# A nanobody and a VOC family protein, side chain by side chain

The starting design is a 122-residue nanobody that meets its target, a VOC family protein from Alphaproteobacteria, with all three CDR loops. All structures and binding effects here are model predictions, and experiments might disagree.

Target sequence: MSKIYHIAVKVPDVDKAKVFYKNLFGFEELKQSKVRDHTSCHLTDGVIDLAIIQYDSEDSPEAGLSGAGPCIHHFGVEVTDLESSHKQLKEMGCEILSKPGILPIKFRSPFGVVAEISPTGYFDTKHKNG

Starting nanobody: QVQLQESGGGLVQPGGSLRLSCSASGSVRFFGRMGWYRQALGKQRELVANILIYGDTEYIDSVKGRFTISRDNAKNMVYLQMNSLKPEDTAVYFCNAETVKDEDDETGYDYWGQGTQVTVSS

Backbone model:
């Protein structure tokens, strides 16, 4: 059975949002990075990877995929057979949003919801990173 | 630190078959692309076949229909089944793997094996 291991939330200020969630719920920070047009901070409860994402602007390529303003941007599922699942996404009418060879594979369902698939173990929430 | 180790090379007569294997060991868990290159004596290294983590494959024209690339993502293995071998397939075959890229880290790093000799002669 595939399992949800990842949730991404879009926020206006990643540094404020991460402090809010760490103080309120005691989540552990795994990493933070800045890549091109967004800053992301990954927190965890030991099971789920919670990505807190600040885009530089709403004009950023992926900022508006789930609407304007703060939101749950997408969720991620670890699948047991990535190749088979990738083929099934296409067969079931999903739009593949990721470029070839990039993980996770981001897609939009036929009813418009953005999600991702990745191989088992991709979200290593039990591993502490420096 | 990734180490790629090839096996399965050797001497074979024209029309014969060989199966090359490459194992990846070390700290990297996922490779977005794995593949095989070859270098004949006095020539430049050339792509033979690639396979993406999604399962998509690419081959140079001269090996299409004769060579098959596959991978086992759980074991970080890549294989090249070489059928109907010809003297012009004689070369050192190198395993190649590129680390997976993602939205938060677009850096991909290439790793190379030491190579395994394939010789096709009567």
């Amino acid at each position: 059975m595939s399992k949800i291991y990842h949730i991404a939330v879009k926020v206006p200020d990643v540094d404020k949002a991460k402090v809010f969630y760490k103080n309120l719920f005691g989540f552990e920070e795994l990493k933070q990075s800045k890549v091109r047009d967004h800053t992301s901070c990954h927190l965890t409860d030991g099971v789920i990877d919670l990505a807190i994402i600040q885009y530089d602007s709403e004009d950023s390529p992926e900022a508006g995929l789930s609407g304007a303003g703060p939101c749950i941007h997408h969720f991620g599922v670890e699948v047991t057979d990535l190749e088979s699942s990738h083929k099934q996404l296409k067969e079931m009418g999903c739009e593949i949003l990721s470029k070839p060879g990039i993980l996770p594979i981001k897609f939009r369902s036929p009813f418009g919801v953005v999600a991702e698939i990745s191989p088992t173990g991709y979200f290593d929430t039990k591993h502490k990173n420096g | 630190q990734v180490q790629l180790q090839e096996s399965g090379g050797g001497l074979v007569q024209p029309g014969g078959s060989l199966r090359l294997s490459c194992s990846a060991s070390g700290s990297v868990r996922f490779f977005g692309r794995m593949g095989w290159y070859r270098q004949a004596l006095g020539k430049q290294r050339e792509l033979v076949a690639n396979i993406l983590i999604y399962g998509d494959t690419e081959y140079i024209d001269s090996v299409k229909g004769r060579f098959t690339i596959s991978r086992d993502n759980a074991k970080n293995m890549v294989y090249l089944q070489m059928n109907s071998l010809k003297p012009e397939d004689t070369a050192v075959y190198f395993c190649n793997a590129e680390t997976v890229k993602d939205e938060d880290d677009e850096t991909g790093y290439d790793y190379w094996g030491q190579g395994t000799q394939v010789t096709v002669s009567s």

Numbering is sequential along each chain and follows no antibody scheme.

In CDR1, Arg29 hydrogen-bonds to the backbone of target Gly121, while Phe30 rests against target Pro119, Gly121 and Tyr122. In CDR2, Ile53 meets target Leu82 and Leu103, and Tyr54 lies between target His86, Ile105 and the loop from Pro100 to Ile102. The acid-rich CDR3 forms a backbone hydrogen bond with target Leu103 and reaches polar target residues including Arg36, His38, Ser40 and His42.

Each variant is built on the running best and compared with it. Substitutions always refer to the nanobody.

## CDR3 and its neighbouring loops

What does Lys101Glu do in CDR3?

Result: The modelled interface improves, and this variant becomes the running best. Lys101 had a backbone hydrogen bond with target Leu103, whereas Glu101 only grazes target Lys31. The pose shifts, bringing binder Leu52 against target Pro100 and Gly101, while binder Tyr54 trades target Ile102 for Glu83. The gain may owe more to this repositioning than to the glutamate's own contact.

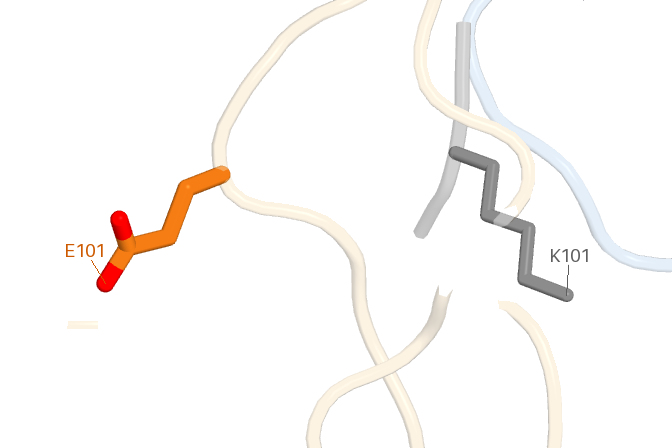
Lys101Glu, with the old binder laid onto the new pose and no target residue near enough to draw; close-ups show old side chains in gray, new ones in orange and target residues in blue. The close-ups each come from a single predicted structure, whose polar contacts are dashed; a bond that most other predictions lack is treated as absent in the text.

How does Phe30Tyr/Leu52Phe/Ile53Val fare across CDR1 and CDR2?

Result: It ranks worse and is set aside. The original residues all make nonpolar contacts: Phe30 around target Tyr122, Leu52 at target Pro100, and Ile53 at target Leu82 and Leu103. Adding a hydroxyl, adding a ring and shortening a side chain may disturb that fit, but the variant has no reliable pose to inspect.

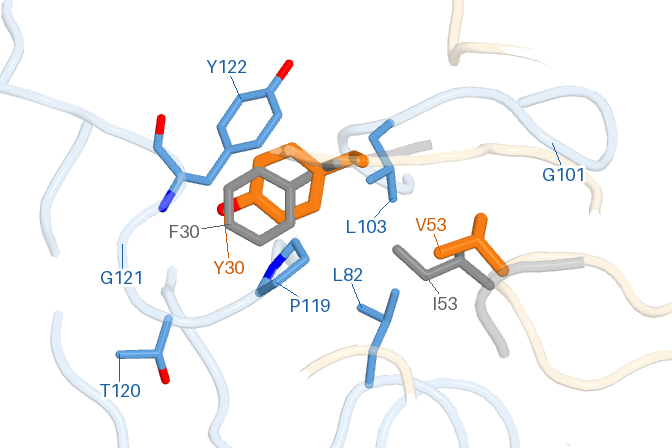
Phe30Tyr and Ile53Val, with target Leu82, Leu103, Pro119 and Tyr122.

What happens with Gly32Glu/Asp105Ser, in CDR1 and CDR3?

Result: The predicted effect is strongly negative, and the running best stays. Gly32 sat just within reach of target Gly101, where a glutamate may lack room. Serine cannot reproduce Asp105's salt bridge with target Arg36. Either could matter, and no convincing pose emerges.

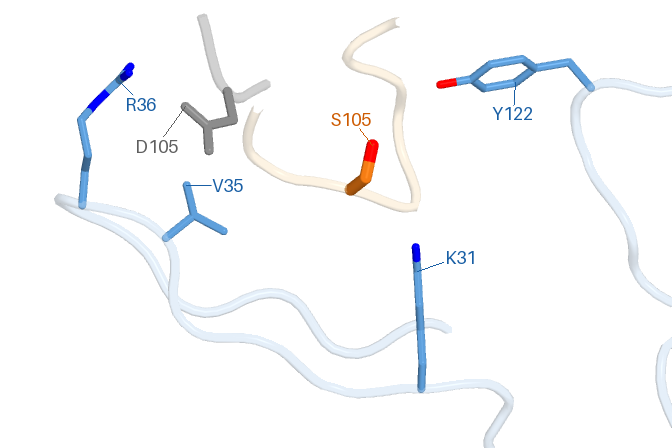
Asp105Ser, laid onto the earlier pose, with target Lys31, Val35, Arg36 and Tyr122.

What about Val100Ala/Glu103Leu, both in CDR3?

Result: The modelled interaction gets much stronger, making this the running best. Val100 leaned on target Ile102. In a shifted pose, Ala100 lies against target Leu103 and forms a backbone hydrogen bond with it. Glu103 had contacted target His6 and Pro104, but also sat near the like-charged target Glu116, while the new leucine has no stable partner. Closer backbone pairing and relief of repulsion are both plausible explanations.

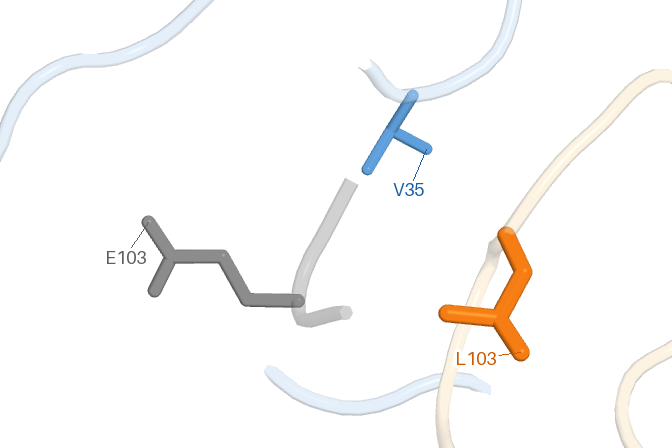
Glu103Leu near target Val35, with the old binder laid onto the new pose.

## CDR1 and the charges of CDR3

How does the design respond to Phe30Leu/Arg33Val/Asp104Lys?

Result: The modelled interface deteriorates, so none of these is kept. Phe30 spanned target Leu103, Pro119 and Tyr122, but the smaller leucine reaches only Tyr122. Binder Arg29 also loses its hydrogen bond to target Gly121. Val33 adds only faint contact, and Lys104 brings positive charge against target Arg36 and near Lys99. Reduced packing and repulsion may both contribute.

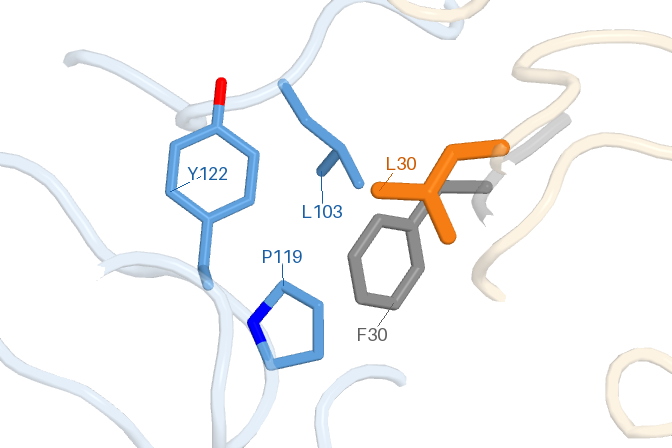
Phe30Leu, with target Leu103, Pro119 and Tyr122.

What comes of Arg33Thr/Asp102Thr/Asp105Glu?

Result: This combination is predicted to be very harmful and is dropped. Asp102 formed salt bridges with target Arg36 and Lys99, which neutral threonine cannot replace. Glu105 ends up near target Glu62, setting acid against acid, and Thr33 merely brushes target Gly101. A poorer charge match is a likely cause.

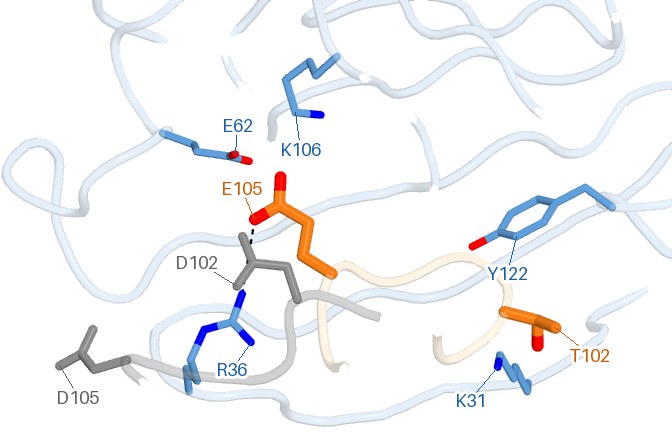
Asp102Thr and Asp105Glu, with the old binder laid onto the new pose, and target Lys31, Arg36, Glu62 and Lys106.

Where does Gly32Tyr/Glu98Arg/Ala100Val lead?

Result: It ranks far worse, leaving the running best in place. Tyrosine adds bulk near target Gly101, and valine replaces the alanine that paired with the backbone of target Leu103. Glu98 had no consistent target contact. Crowding is conceivable, but the model finds no trustworthy pose that could confirm it.

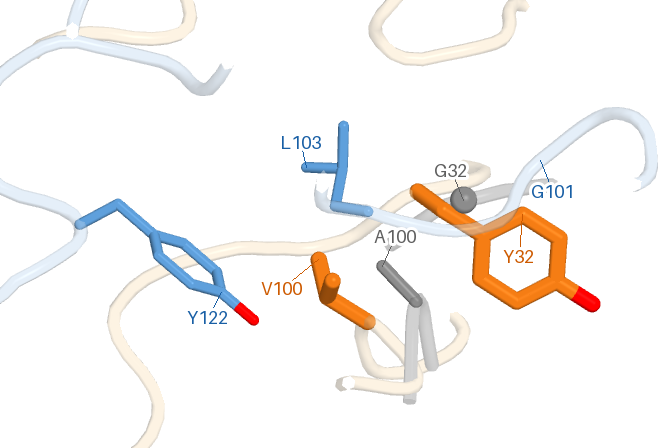
Ala100Val and Gly32Tyr, with target Gly101, Leu103 and Tyr122.

## CDR2 and the target loop around Pro100

What does Leu52Phe do alone?

Result: The modelled interaction gets much weaker, so leucine stays. Both side chains contact target Pro100, but with phenylalanine present, binder Tyr54 swaps its hydrogen bond to the backbone of target Gly101 for bonds to Lys99 and Ile102. The rigid ring may force a less favorable fit along this loop, though the contacts alone do not explain so large a drop.

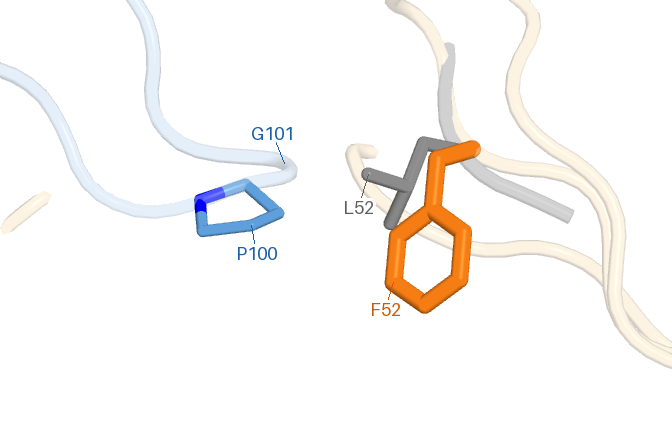
Leu52Phe, with target Pro100 and Gly101.

How does Tyr54Leu/Leu103Ile compare?

Result: The predicted effect is sharply negative, and the pair is discarded. Leu54 keeps contact with target His86 and Ile105 and adds Leu82 and Glu83, but it has no hydroxyl, and the hydrogen bond to target Gly101 disappears. Binder Ile53 loses target Leu82. Binder Ile103 only skims target Val35, so losing tyrosine looks the likelier cause, although it is not tested alone.

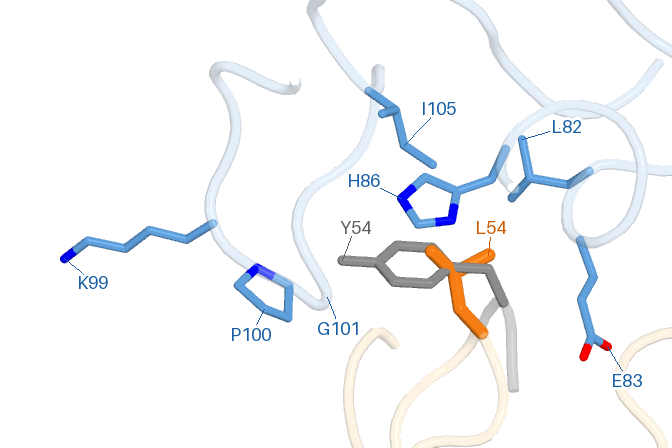
Tyr54Leu, with target Leu82, Glu83, His86, Gly101 and Ile105.

And Tyr54Leu/Leu103Ile/Asp104Glu?

Result: This too ranks far worse than the running best and is not kept. The pose shifts, and position 104, previously at the fringe of target Val35 and Arg36, gains a backbone hydrogen bond to target His38. Leu54 still lacks the bond to target Gly101, and the new contact apparently cannot compensate.

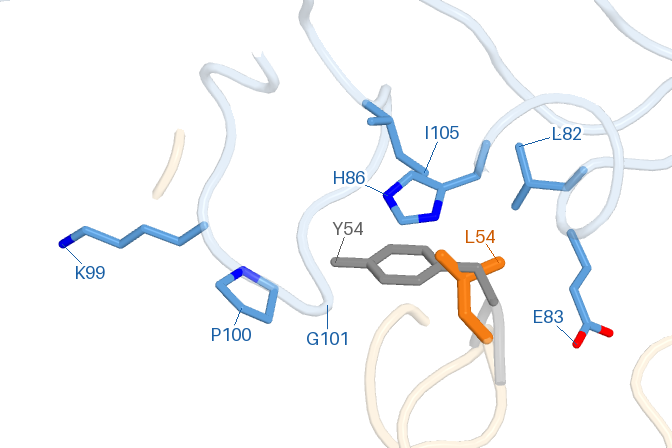
Tyr54Leu in the triple variant, with target Leu82, Glu83, His86, Gly101 and Ile105.

What follows from Leu52Ile/Ala100Glu/Asp102Thr?

Result: The modelled interface deteriorates greatly, and the running best holds. Ile52 makes only glancing contact with target Pro100. Glu100 still touches target Leu103 but loses the backbone hydrogen bond, and Thr102 gives up the salt bridges to target Arg36 and Lys99. With all three positions losing something, the blame cannot be assigned.

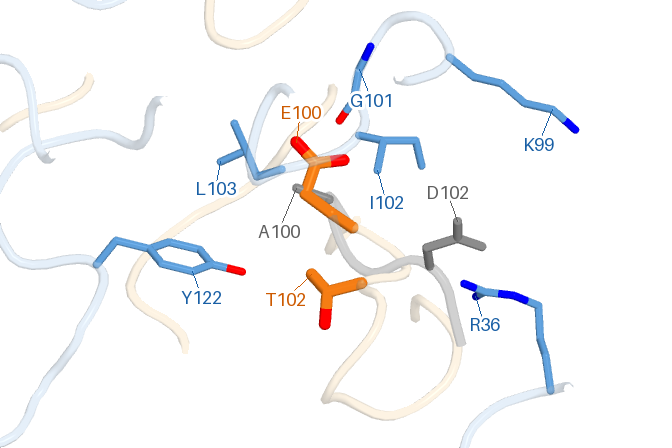
Ala100Glu and Asp102Thr, with target Arg36, Lys99, Ile102 and Leu103.

## CDR3 and the edge of CDR2

What is the effect of Asp102Glu?

Result: It is predicted to be harmless but no real help, so aspartate stays. Glutamate keeps the salt bridge to target Arg36 while losing target Lys99 and Ile102. Alongside the threonine variants, this suggests that negative charge matters more here than exact length.

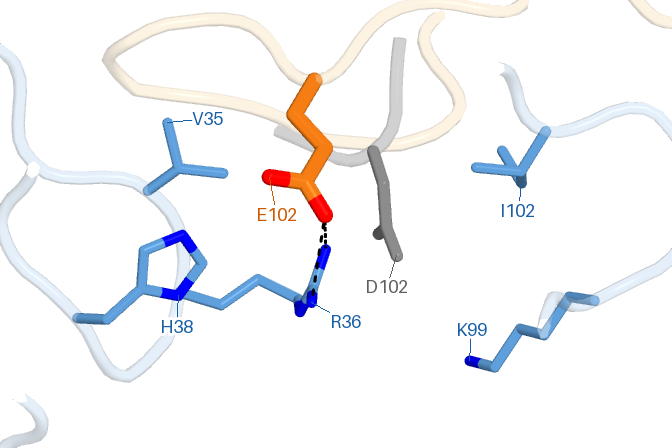
Asp102Glu, with target Arg36, Lys99 and Ile102.

How does Gly55Gln/Ala100Gln/Gly108Thr turn out?

Result: The predicted effect is positive, and this becomes the running best. Gln55 rests against target Glu83, which glycine scarcely reached. Gln100 contacts target Ile102 and hydrogen-bonds to the backbone of target Leu103, while Thr108 lightly touches target Ile102. Elsewhere, binder Asp102 gains a salt bridge with target Lys31, and binder Leu103 meets target Tyr122. The longer side chains may fill out the interface, but none can be credited individually.

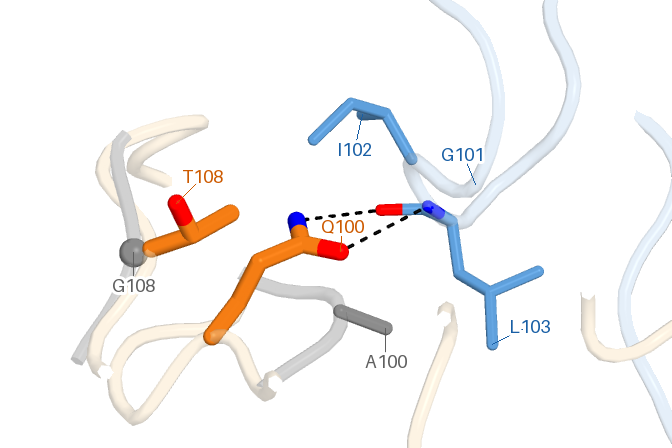
Ala100Gln and Gly108Thr, with target Gly101, Ile102 and Leu103.

What does Leu103Asp change?

Result: The modelled interaction is about as strong as before, and leucine is retained. The leucine lay against target Lys31 and Tyr122. Aspartate keeps the tyrosine contact and forms a salt bridge with the lysine, so charge pairing may roughly offset the lost nonpolar surface.

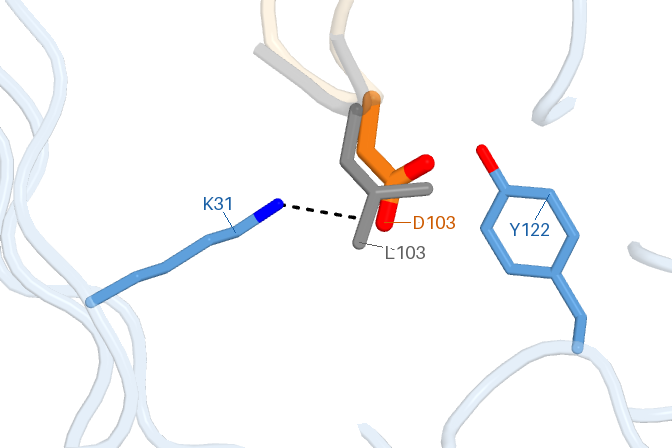
Leu103Asp, with target Lys31 and Tyr122.

What happens with Gln55Gly/Gln100Val/Leu103Glu?

Result: It ranks far worse and is not adopted. Gly55 nearly loses target Glu83, and Val100 lacks the hydrogen bond to target Leu103. In a shifted pose, Glu103 forms a salt bridge with target Lys106 but lies near target Glu62 and Glu116. Binder Leu52 and Tyr54 also lose their links to target Pro100 and Gly101, respectively. Since aspartate is tolerated at 103, any penalty there probably depends on where the charge lands.

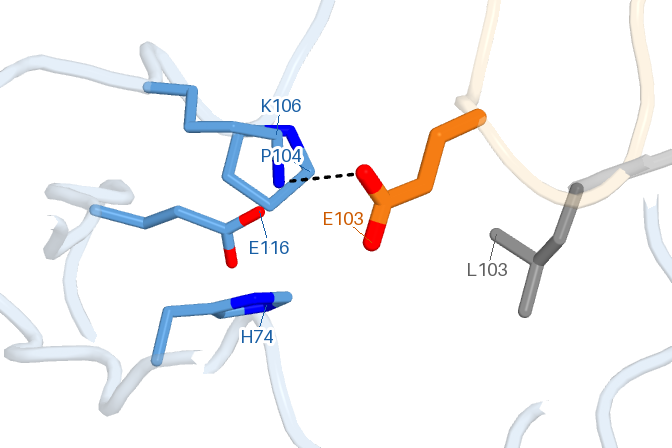
Leu103Glu, with the old binder laid onto the new pose, and target Pro104, Lys106 and Glu116.

## The whole interface

The best design overall carries Gly55Gln/Val100Gln/Lys101Glu/Glu103Leu/Gly108Thr. It ranks far better than the start, and its interface is predicted with confidence.

Final nanobody: QVQLQESGGGLVQPGGSLRLSCSASGSVRFFGRMGWYRQALGKQRELVANILIYQDTEYIDSVKGRFTISRDNAKNMVYLQMNSLKPEDTAVYFCNAETQEDLDDETTYDYWGQGTQVTVSS

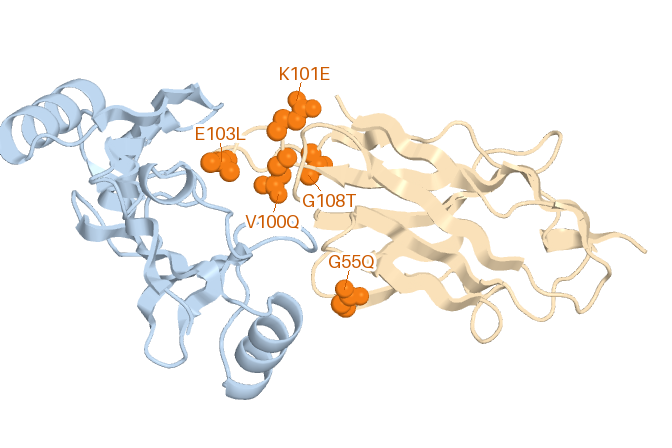
The final complex, with the target in pale blue, the binder in pale orange and the side chains that differ from the start as orange spheres.

## What this target wants

The predictions favor a nonpolar and aromatic core from CDR1 and CDR2. Binder Phe30 covers target Leu103, Pro119 and Tyr122, binder Leu52 fits target Pro100, and binder Ile53 meets target Leu82 and Leu103. Binder Tyr54 offers both a ring for target His86 and Ile105 and a hydrogen bond to target Gly101. Beside it, Gln55 reaches target Glu83.

In CDR3, they favor a residue at 100 that bonds to the backbone of target Leu103, as alanine and glutamine do, along with glutamate over lysine at 101. Acids suit 102 and 104, which in the final design both pair with target Lys31. Position 103 accepts leucine or aspartate.

The clearest thing to avoid is phenylalanine at 52. On the weaker evidence of combined substitutions, the predictions also disfavor replacing Gly32 with a large residue, losing the aromatic rings at 30 or 54, neutralizing 102, and placing the side chain at 103 as an acid near target Glu62 and Glu116.